# Minibinder design review: the HigA antidote protein

The target is a HigA-family addiction module antidote protein from Enterobacterales.

Target sequence: MSTEKSEPTTVGEMLNEEFLIPLNISPNELAALMGTSHERIRLIIENGQRLTPEEAMLFSEIFSTDVLFWTRLQKIHDAWASK

Starting binder sequence: QSLLDIFRDRLREIIPEADEELIDEILEDLAELIRELSPAAEERAVEFAGEPEFRRIAEAFAAAPPGGPERLRSPPFQRFRDKLRELEAEARAQ

Predicted complex (target, then binder):
Amino acid sequence: MSTEKSEPTTVGEMLNEEFLIPLNISPNELAALMGTSHERIRLIIENGQRLTPEEAMLFSEIFSTDVLFWTRLQKIHDAWASK
Amino acid sequence: QSLLDIFRDRLREIIPEADEELIDEILEDLAELIRELSPAAEERAVEFAGEPEFRRIAEAFAAAPPGGPERLRSPPFQRFRDKLRELEAEARAQ
């Protein structure tokens, strides 16, 4: 039946679909902005890896979101995963 | 079933732990826009409620700063309003 909640959007999906694509920022450009590797960005987007606190802060600065936005989003996914 | 009821049911499914105050806040602010939708736009909005974009916007709103009038002006909330306006504009172009 419909008693199980579906998986929340990962941080990587939110990043890609709601920020990178609409802003026309490539994953390579994001890696450069963060001073990190292209592989790290791929792991976040494709493998759904969690952000470090420093990465969450950088995202808030780069995309002009609230400083805790990415952390709260990650907590939503974490709460689902812990079930 | 009204569009507001459909949105409420989907928001309950998406937002963890059934934060009813947040859901009420979202729907109260959207209610006027929803009531103003043409029938064609309303049909598209029902479809939108089941799409991944709806989930992403709802989750982004839940991740925005809690409380105060600032929340109603947050980017995730603006995207919700912008999407409804987009659906109405698309319906009129048909």
């Amino acid at each position: 039946m419909s008693t199980e909640k579906s998986e929340p959007t990962t941080v990587g999906e939110m990043l890609n679909e709601e920020f990178l694509i609409p802003l026309n920022i490539s994953p390579n450009e994001l890696a450069a902005l963060m001073g990190t590797s292209h592989e790290r960005i791929r792991l976040i987007i494709e493998n759904g890896q969690r952000l470090t606190p420093e990465e969450a802060m950088l995202f808030s600065e780069i995309f002009s979101t609230d400083v805790l936005f990415w952390t709260r989003l990650q907590k939503i996914h974490d709460a689902w995963a812990s079930k | 079933q009204s569009l507001l009821d459909i949105f409420r049911d989907r928001l309950r499914e998406i937002i963890p732990e059934a934060d009813e105050e947040l859901i009420d806040e979202i729907l109260e602010d959207l209610a006027e826009l929803i009531r103003e939708l043409s029938p064609a736009a309303e049909e598209r909005a029902v479809e939108f409620a089941g799409e991944p974009e709806f989930r992403r916007i709802a989750e982004a709103f839940a991740a925005a700063p809690p409380g105060g009038p600032e929340r109603l002006r947050s980017p995730p909330f603006q995207r919700f309003r912008d999407k409804l306006r987009e659906l109405e504009a698309e319906a009129r172009a048909q």

All structures and outcomes here are computed predictions, and experiments might show something different.

## Helix 4 and the nearby loops

Step 1 makes E59->Q and P66->A in the starting binder, the first parent. E59, on helix 4, rests against target P8 and T9 and hydrogen-bonds to T9's backbone and side chain; loop residue P66 grazes target R72. The variant is predicted to bind about as well as the parent, which stays. Q59 keeps the packing and backbone bond, while A66 has no stable contact, suggesting that the charge and side-chain bond at 59 are dispensable.

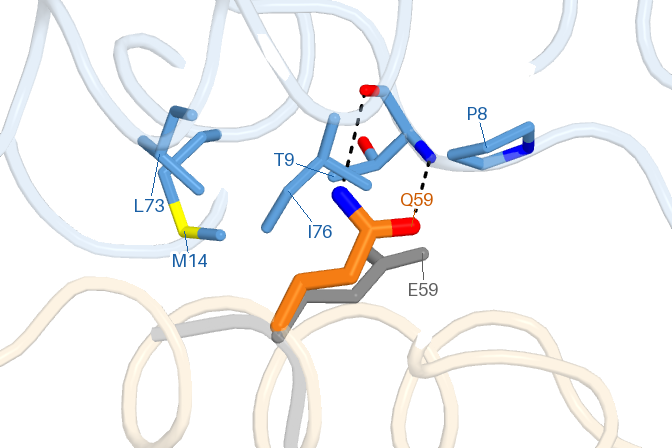
Binder E59->Q near target P8 and T9, with the old side chain gray, the new one orange and target residues blue. Dashes in these pictures mark polar contacts in a single prediction; only those that persist from model to model count as bonds in the text.

Step 2 pairs I15->V, at a loop residue brushing target K5, with E59->K, at the contact with target P8 and T9. Were the binder to take these on, the predicted result would be a large loss of binding. No reliable pose emerges. Lysine cannot accept hydrogen bonds as glutamate and glutamine do, which may matter, though neither edit is isolated.

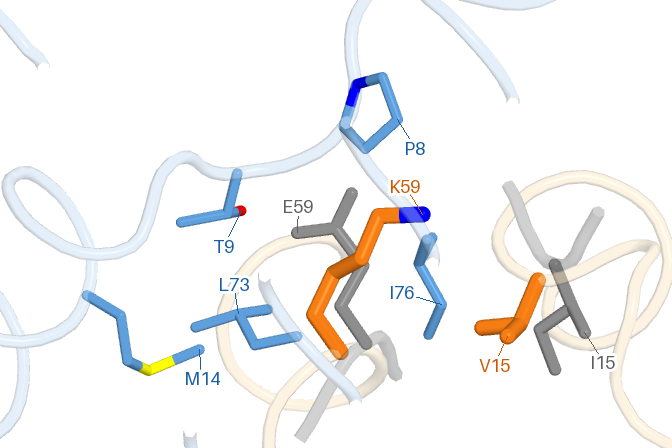
Binder edits E59->K and I15->V, with target P8, T9 and I76.

Step 3 makes E17->I, at a loop position without lasting contact, and R56->K. Binder R56, on helix 4, lies across target T9, E13, M14, E17 and E18, forming salt bridges to E13 and E18. With both in place, modelled binding falls. Binder I17 reaches target I76 and binder P75 meets target F19, but K56 leaves target E13 and M14 and bridges only to target E17. Lysine probably cannot span this acidic patch as arginine's broad guanidinium group does.

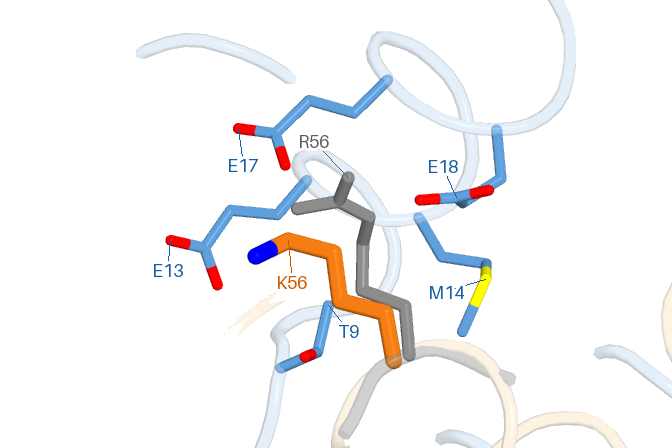
Binder R56->K beside target E13, E17 and E18.

Step 4 combines E59->F, facing target P8 and T9, with A63->V. Binder A63 nestles against target F69 and L73, and its backbone hydrogen-bonds to target R72. Once these are made, the predicted interaction is severely undermined. The binder cannot be placed with confidence; lost hydrogen bonding at 59 or crowding at 63 could be responsible.

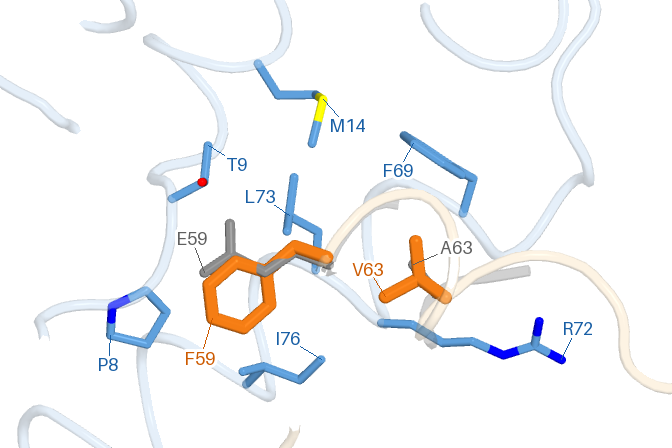
Binder edits E59->F and A63->V, with target T9, F69, R72 and L73.

Step 5 tries I15->L and E59->Q, changing the light touch on target K5 and the contact with target P8 and T9. If both are made, the binder is expected to bind about equally well, so the parent stays. The pose shifts and both new residues meet target I76. Q59 again holds the target T9 backbone, which may be why it is tolerated.

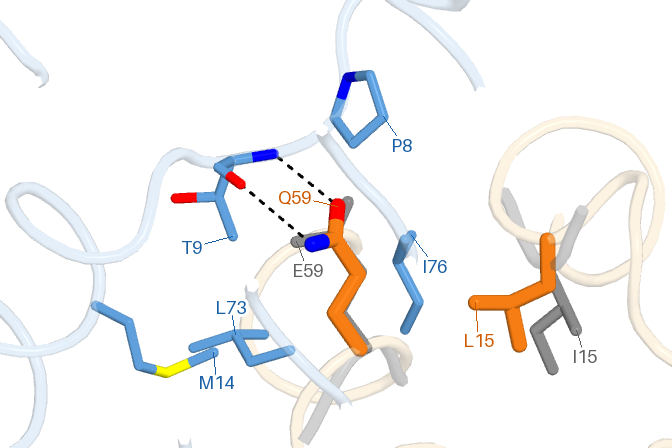
Binder edits E59->Q and I15->L, with target P8, T9 and I76.

Step 6 makes R56->H, at the bridges to target E13 and E18, and A60->K, where alanine sits against target M14 and F69. The computed interface is far worse than the parent's, with no dependable pose. Histidine is shorter than arginine and mostly neutral, while lysine brings bulk and charge to a hydrophobic spot; either could hurt.

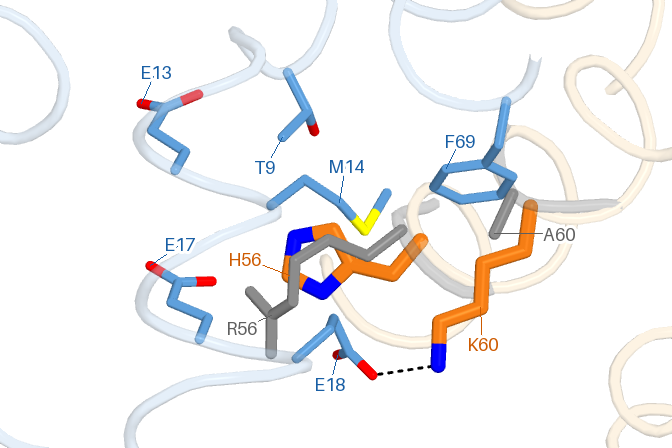
Binder edits R56->H and A60->K, with target E13, M14, E18 and F69.

Step 7 joins R56->K and E59->M, altering the residues that hold the target's acidic patch and T9. The variant is predicted to bind more weakly than the parent. Its placement is uncertain, but the result fits lysine's earlier showing at 56 and methionine's poor hydrogen bonding.

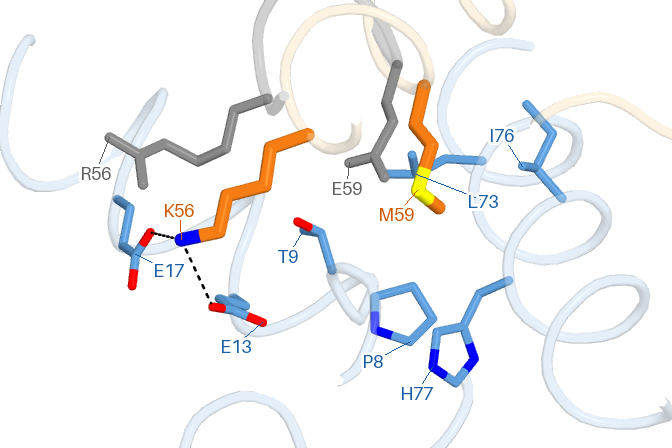
Binder edits R56->K and E59->M, with target T9, E13 and E17.

## Helix 1, helix 4 and the flanking loops

Step 8 makes I14->V, at a helix 1 residue with no stable contact, and P65->Y, at a loop residue lying against target D66. Taking on this pair improves predicted binding, and the variant becomes the parent. V14 grazes target I76, and Y65 has no lasting partner. On helix 5, P75 and P76 now meet target F19, and R79 meets target P22. The benefit may therefore be indirect, and cannot be assigned to either edit.

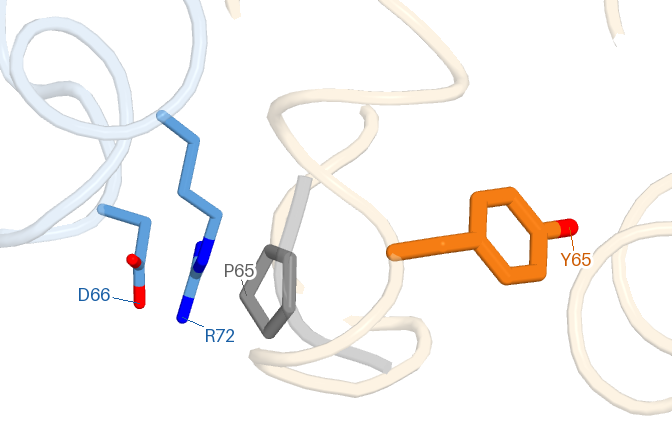
Binder P65->Y, with target D66 and R72.

Step 9 applies A60->V and A64->I to the new parent, where both alanines touch target F69. With these in place, computed binding falls sharply. The pose moves: V60 lies on target M14 and E18, I64 loses contact, and binder P16 meets target I76. Binder R56 trades its bridge to target E13 for one to E17. Branched side chains probably keep helix 4 from seating closely against F69.

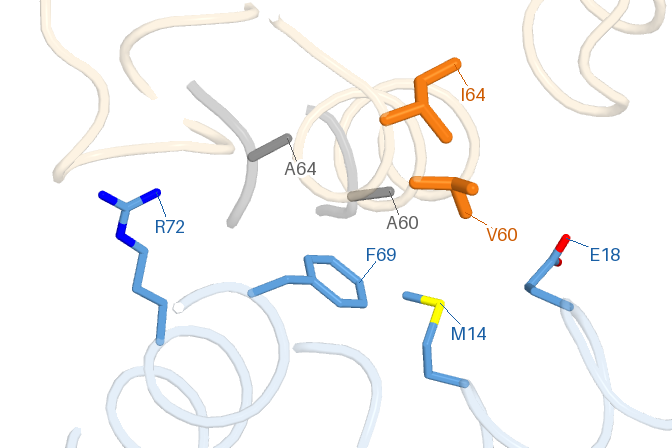
Binder edits A60->V and A64->I, with target M14, E18 and F69.

Step 10 makes R12->V on helix 1 and G67->M in a loop. R12 only brushes target K5, as G67 does target D66 and R72. Once both are made, the modelled interaction is greatly weakened. Neither new residue holds a contact, and binder R79 leaves target P22. These small changes hardly explain the drop; the loop may need glycine's backbone freedom.

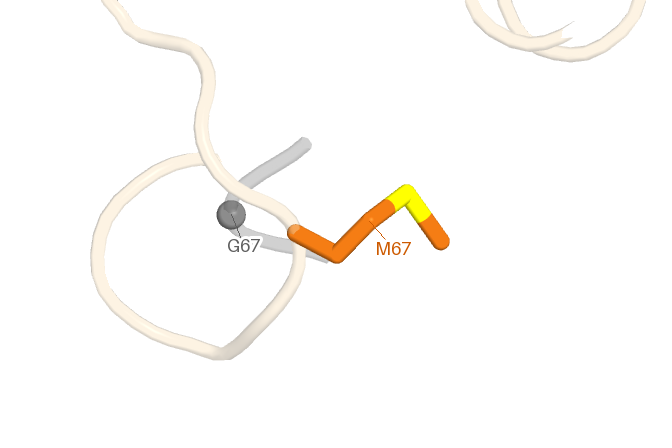
Binder G67->M, with the old binder laid onto the new pose and no target residue close enough to draw.

Step 11 combines E59->F, at the hydrogen bonds to target T9, with P66->W, at the glancing contact with target R72. The edited binder is expected to bind far worse, and no trustworthy pose appears. Phenylalanine's inability to make those bonds is again a plausible cause, though the bulky tryptophan may contribute.

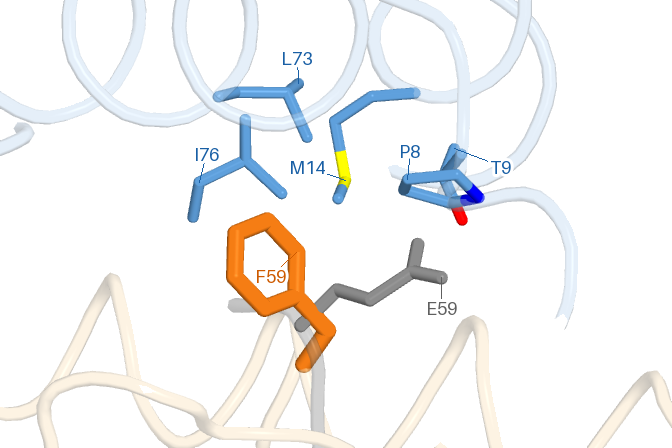
Binder E59->F beside target P8 and T9.

Step 12 makes P16->M, at a loop contact with target A79, and R56->Y, at the bridges to target E13 and E18. The predicted interface is much poorer than the parent's. New contacts cannot be read reliably, but neutral tyrosine forms no salt bridges, which likely contributes.

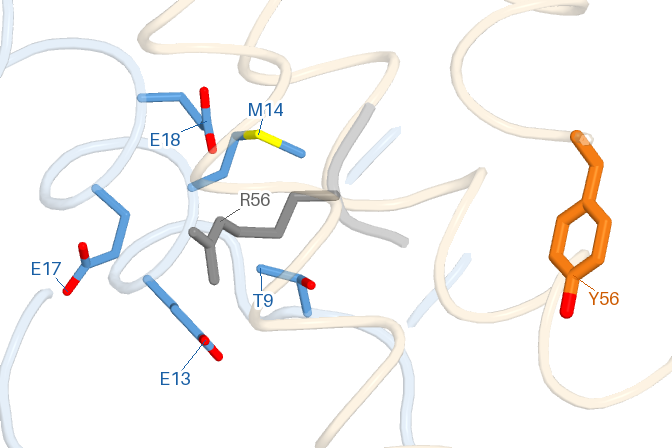
Binder R56->Y near target E13 and E18, with the variant laid onto the parent's pose.

## Helix 5 and the surface around target E18 and F19

Step 13 pairs A64->V with P76->D, replacing residues that rest on target F69 and F19, respectively. The variant is predicted to bind far more weakly than the parent. The pose shifts, neither replacement keeps a contact, and binder P75 also leaves F19. Extra bulk at 64 or a carboxylate beside an aromatic ring could be the cause.

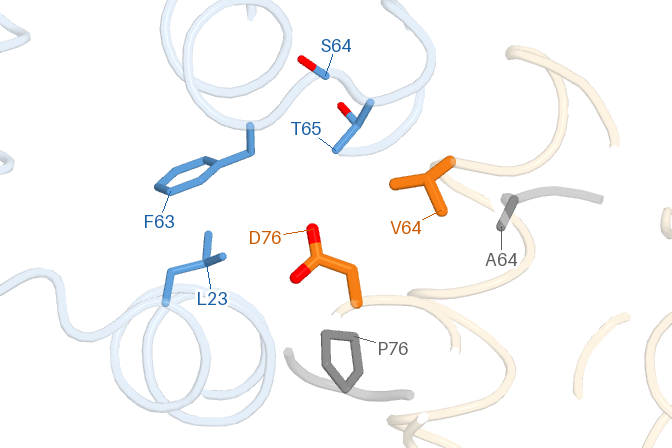
Binder edits A64->V and P76->D, with target L23, F63, S64 and T65 and the old binder laid onto the new pose.

Step 14 makes L72->A, at a loop residue without a steady partner, and P75->I, where proline touches target F19 and L23. Adopting both would bring a large predicted loss. I75 meets target F19 and F63, A72 stays unengaged, and binder P76 leaves F19. Proline may help shape the start of helix 5, or L72 may support the binder's own fold.

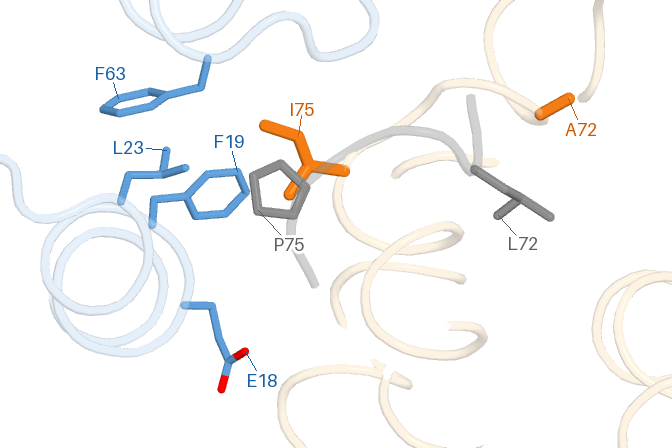
Binder edits P75->I and L72->A, with target F19, L23 and F63.

Step 15 tries V14->A, at the faint contact with target I76, and P75->R, over target F19 and L23. With these in place, modelled binding drops steeply. R75 keeps F19 and hydrogen-bonds to the target E18 backbone, but A14 loses contact, and binder P76 and R79 leave target F19 and P22, respectively. The new bond apparently cannot offset the disturbance.

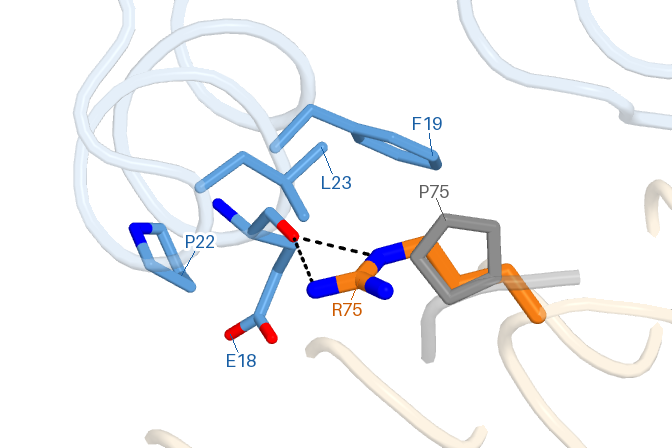
Binder P75->R near target E18, F19 and P22, with the old binder laid onto the new pose.

Step 16 makes E53->S on helix 4 and Q78->L on helix 5. E53 sits near the like-charged target E18, while Q78 has no stable contact. Once both are made, the predicted interaction is strengthened, and the edits are kept. S53 hydrogen-bonds to E18, and L78 stays unengaged. The pose shifts, with binder R56 settling against target E13 while binder E59 and P76 leave target P8 and F19. Exchanging repulsion for a hydrogen bond is a plausible reason, although the edits are not tested separately.

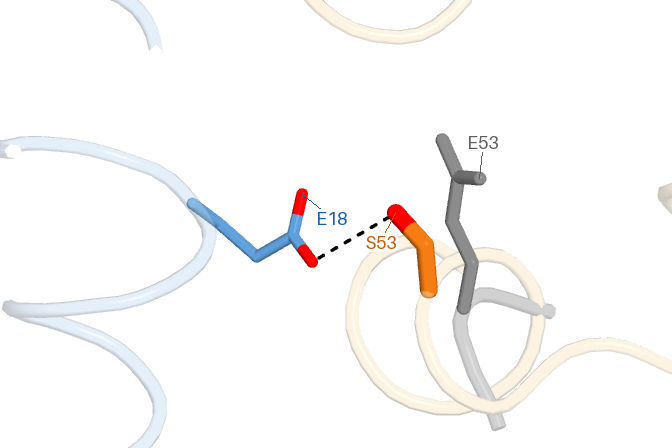
Binder E53->S beside target E18.

## The whole interface

The best design carries I14->V, E53->S, P65->Y and Q78->L, and is predicted to bind far better than the start, with a confidently modelled interface.

Final binder sequence: QSLLDIFRDRLREVIPEADEELIDEILEDLAELIRELSPAAEERAVEFAGEPSFRRIAEAFAAAYPGGPERLRSPPFLRFRDKLRELEAEARAQ

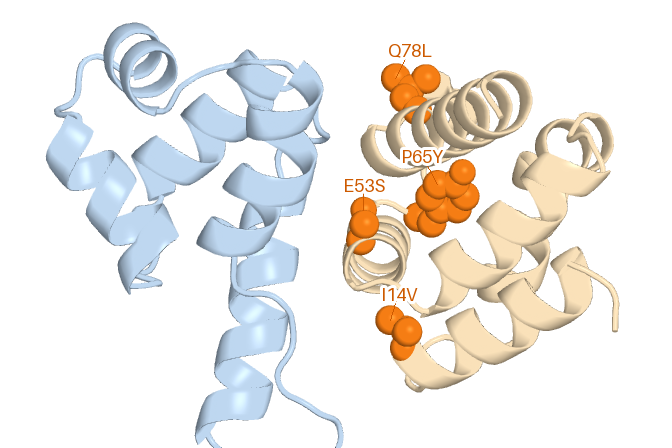
The final complex, with the target pale blue, the binder pale orange and side chains that differ from the start as orange spheres.

The predictions favor an interface carried by binder helix 4: arginine at 56 for target E13 and E18, glutamate or glutamine at 59 for the target T9 backbone, and alanines at 60, 63 and 64 against the patch of target M14, F69 and L73. The best design also offers a small, neutral hydrogen-bonding residue at 53 to target E18, and its R55 bonds to target S6.

On helix 5, they favor keeping P75 against target F19, P76 beside it, and R79 reaching target E18 and P22. They disfavor variants that replace R56 or G67, put lysine or a hydrophobic residue at 59, enlarge those alanines, or exchange those prolines. Because all edits come in pairs, each single-position preference remains an inference.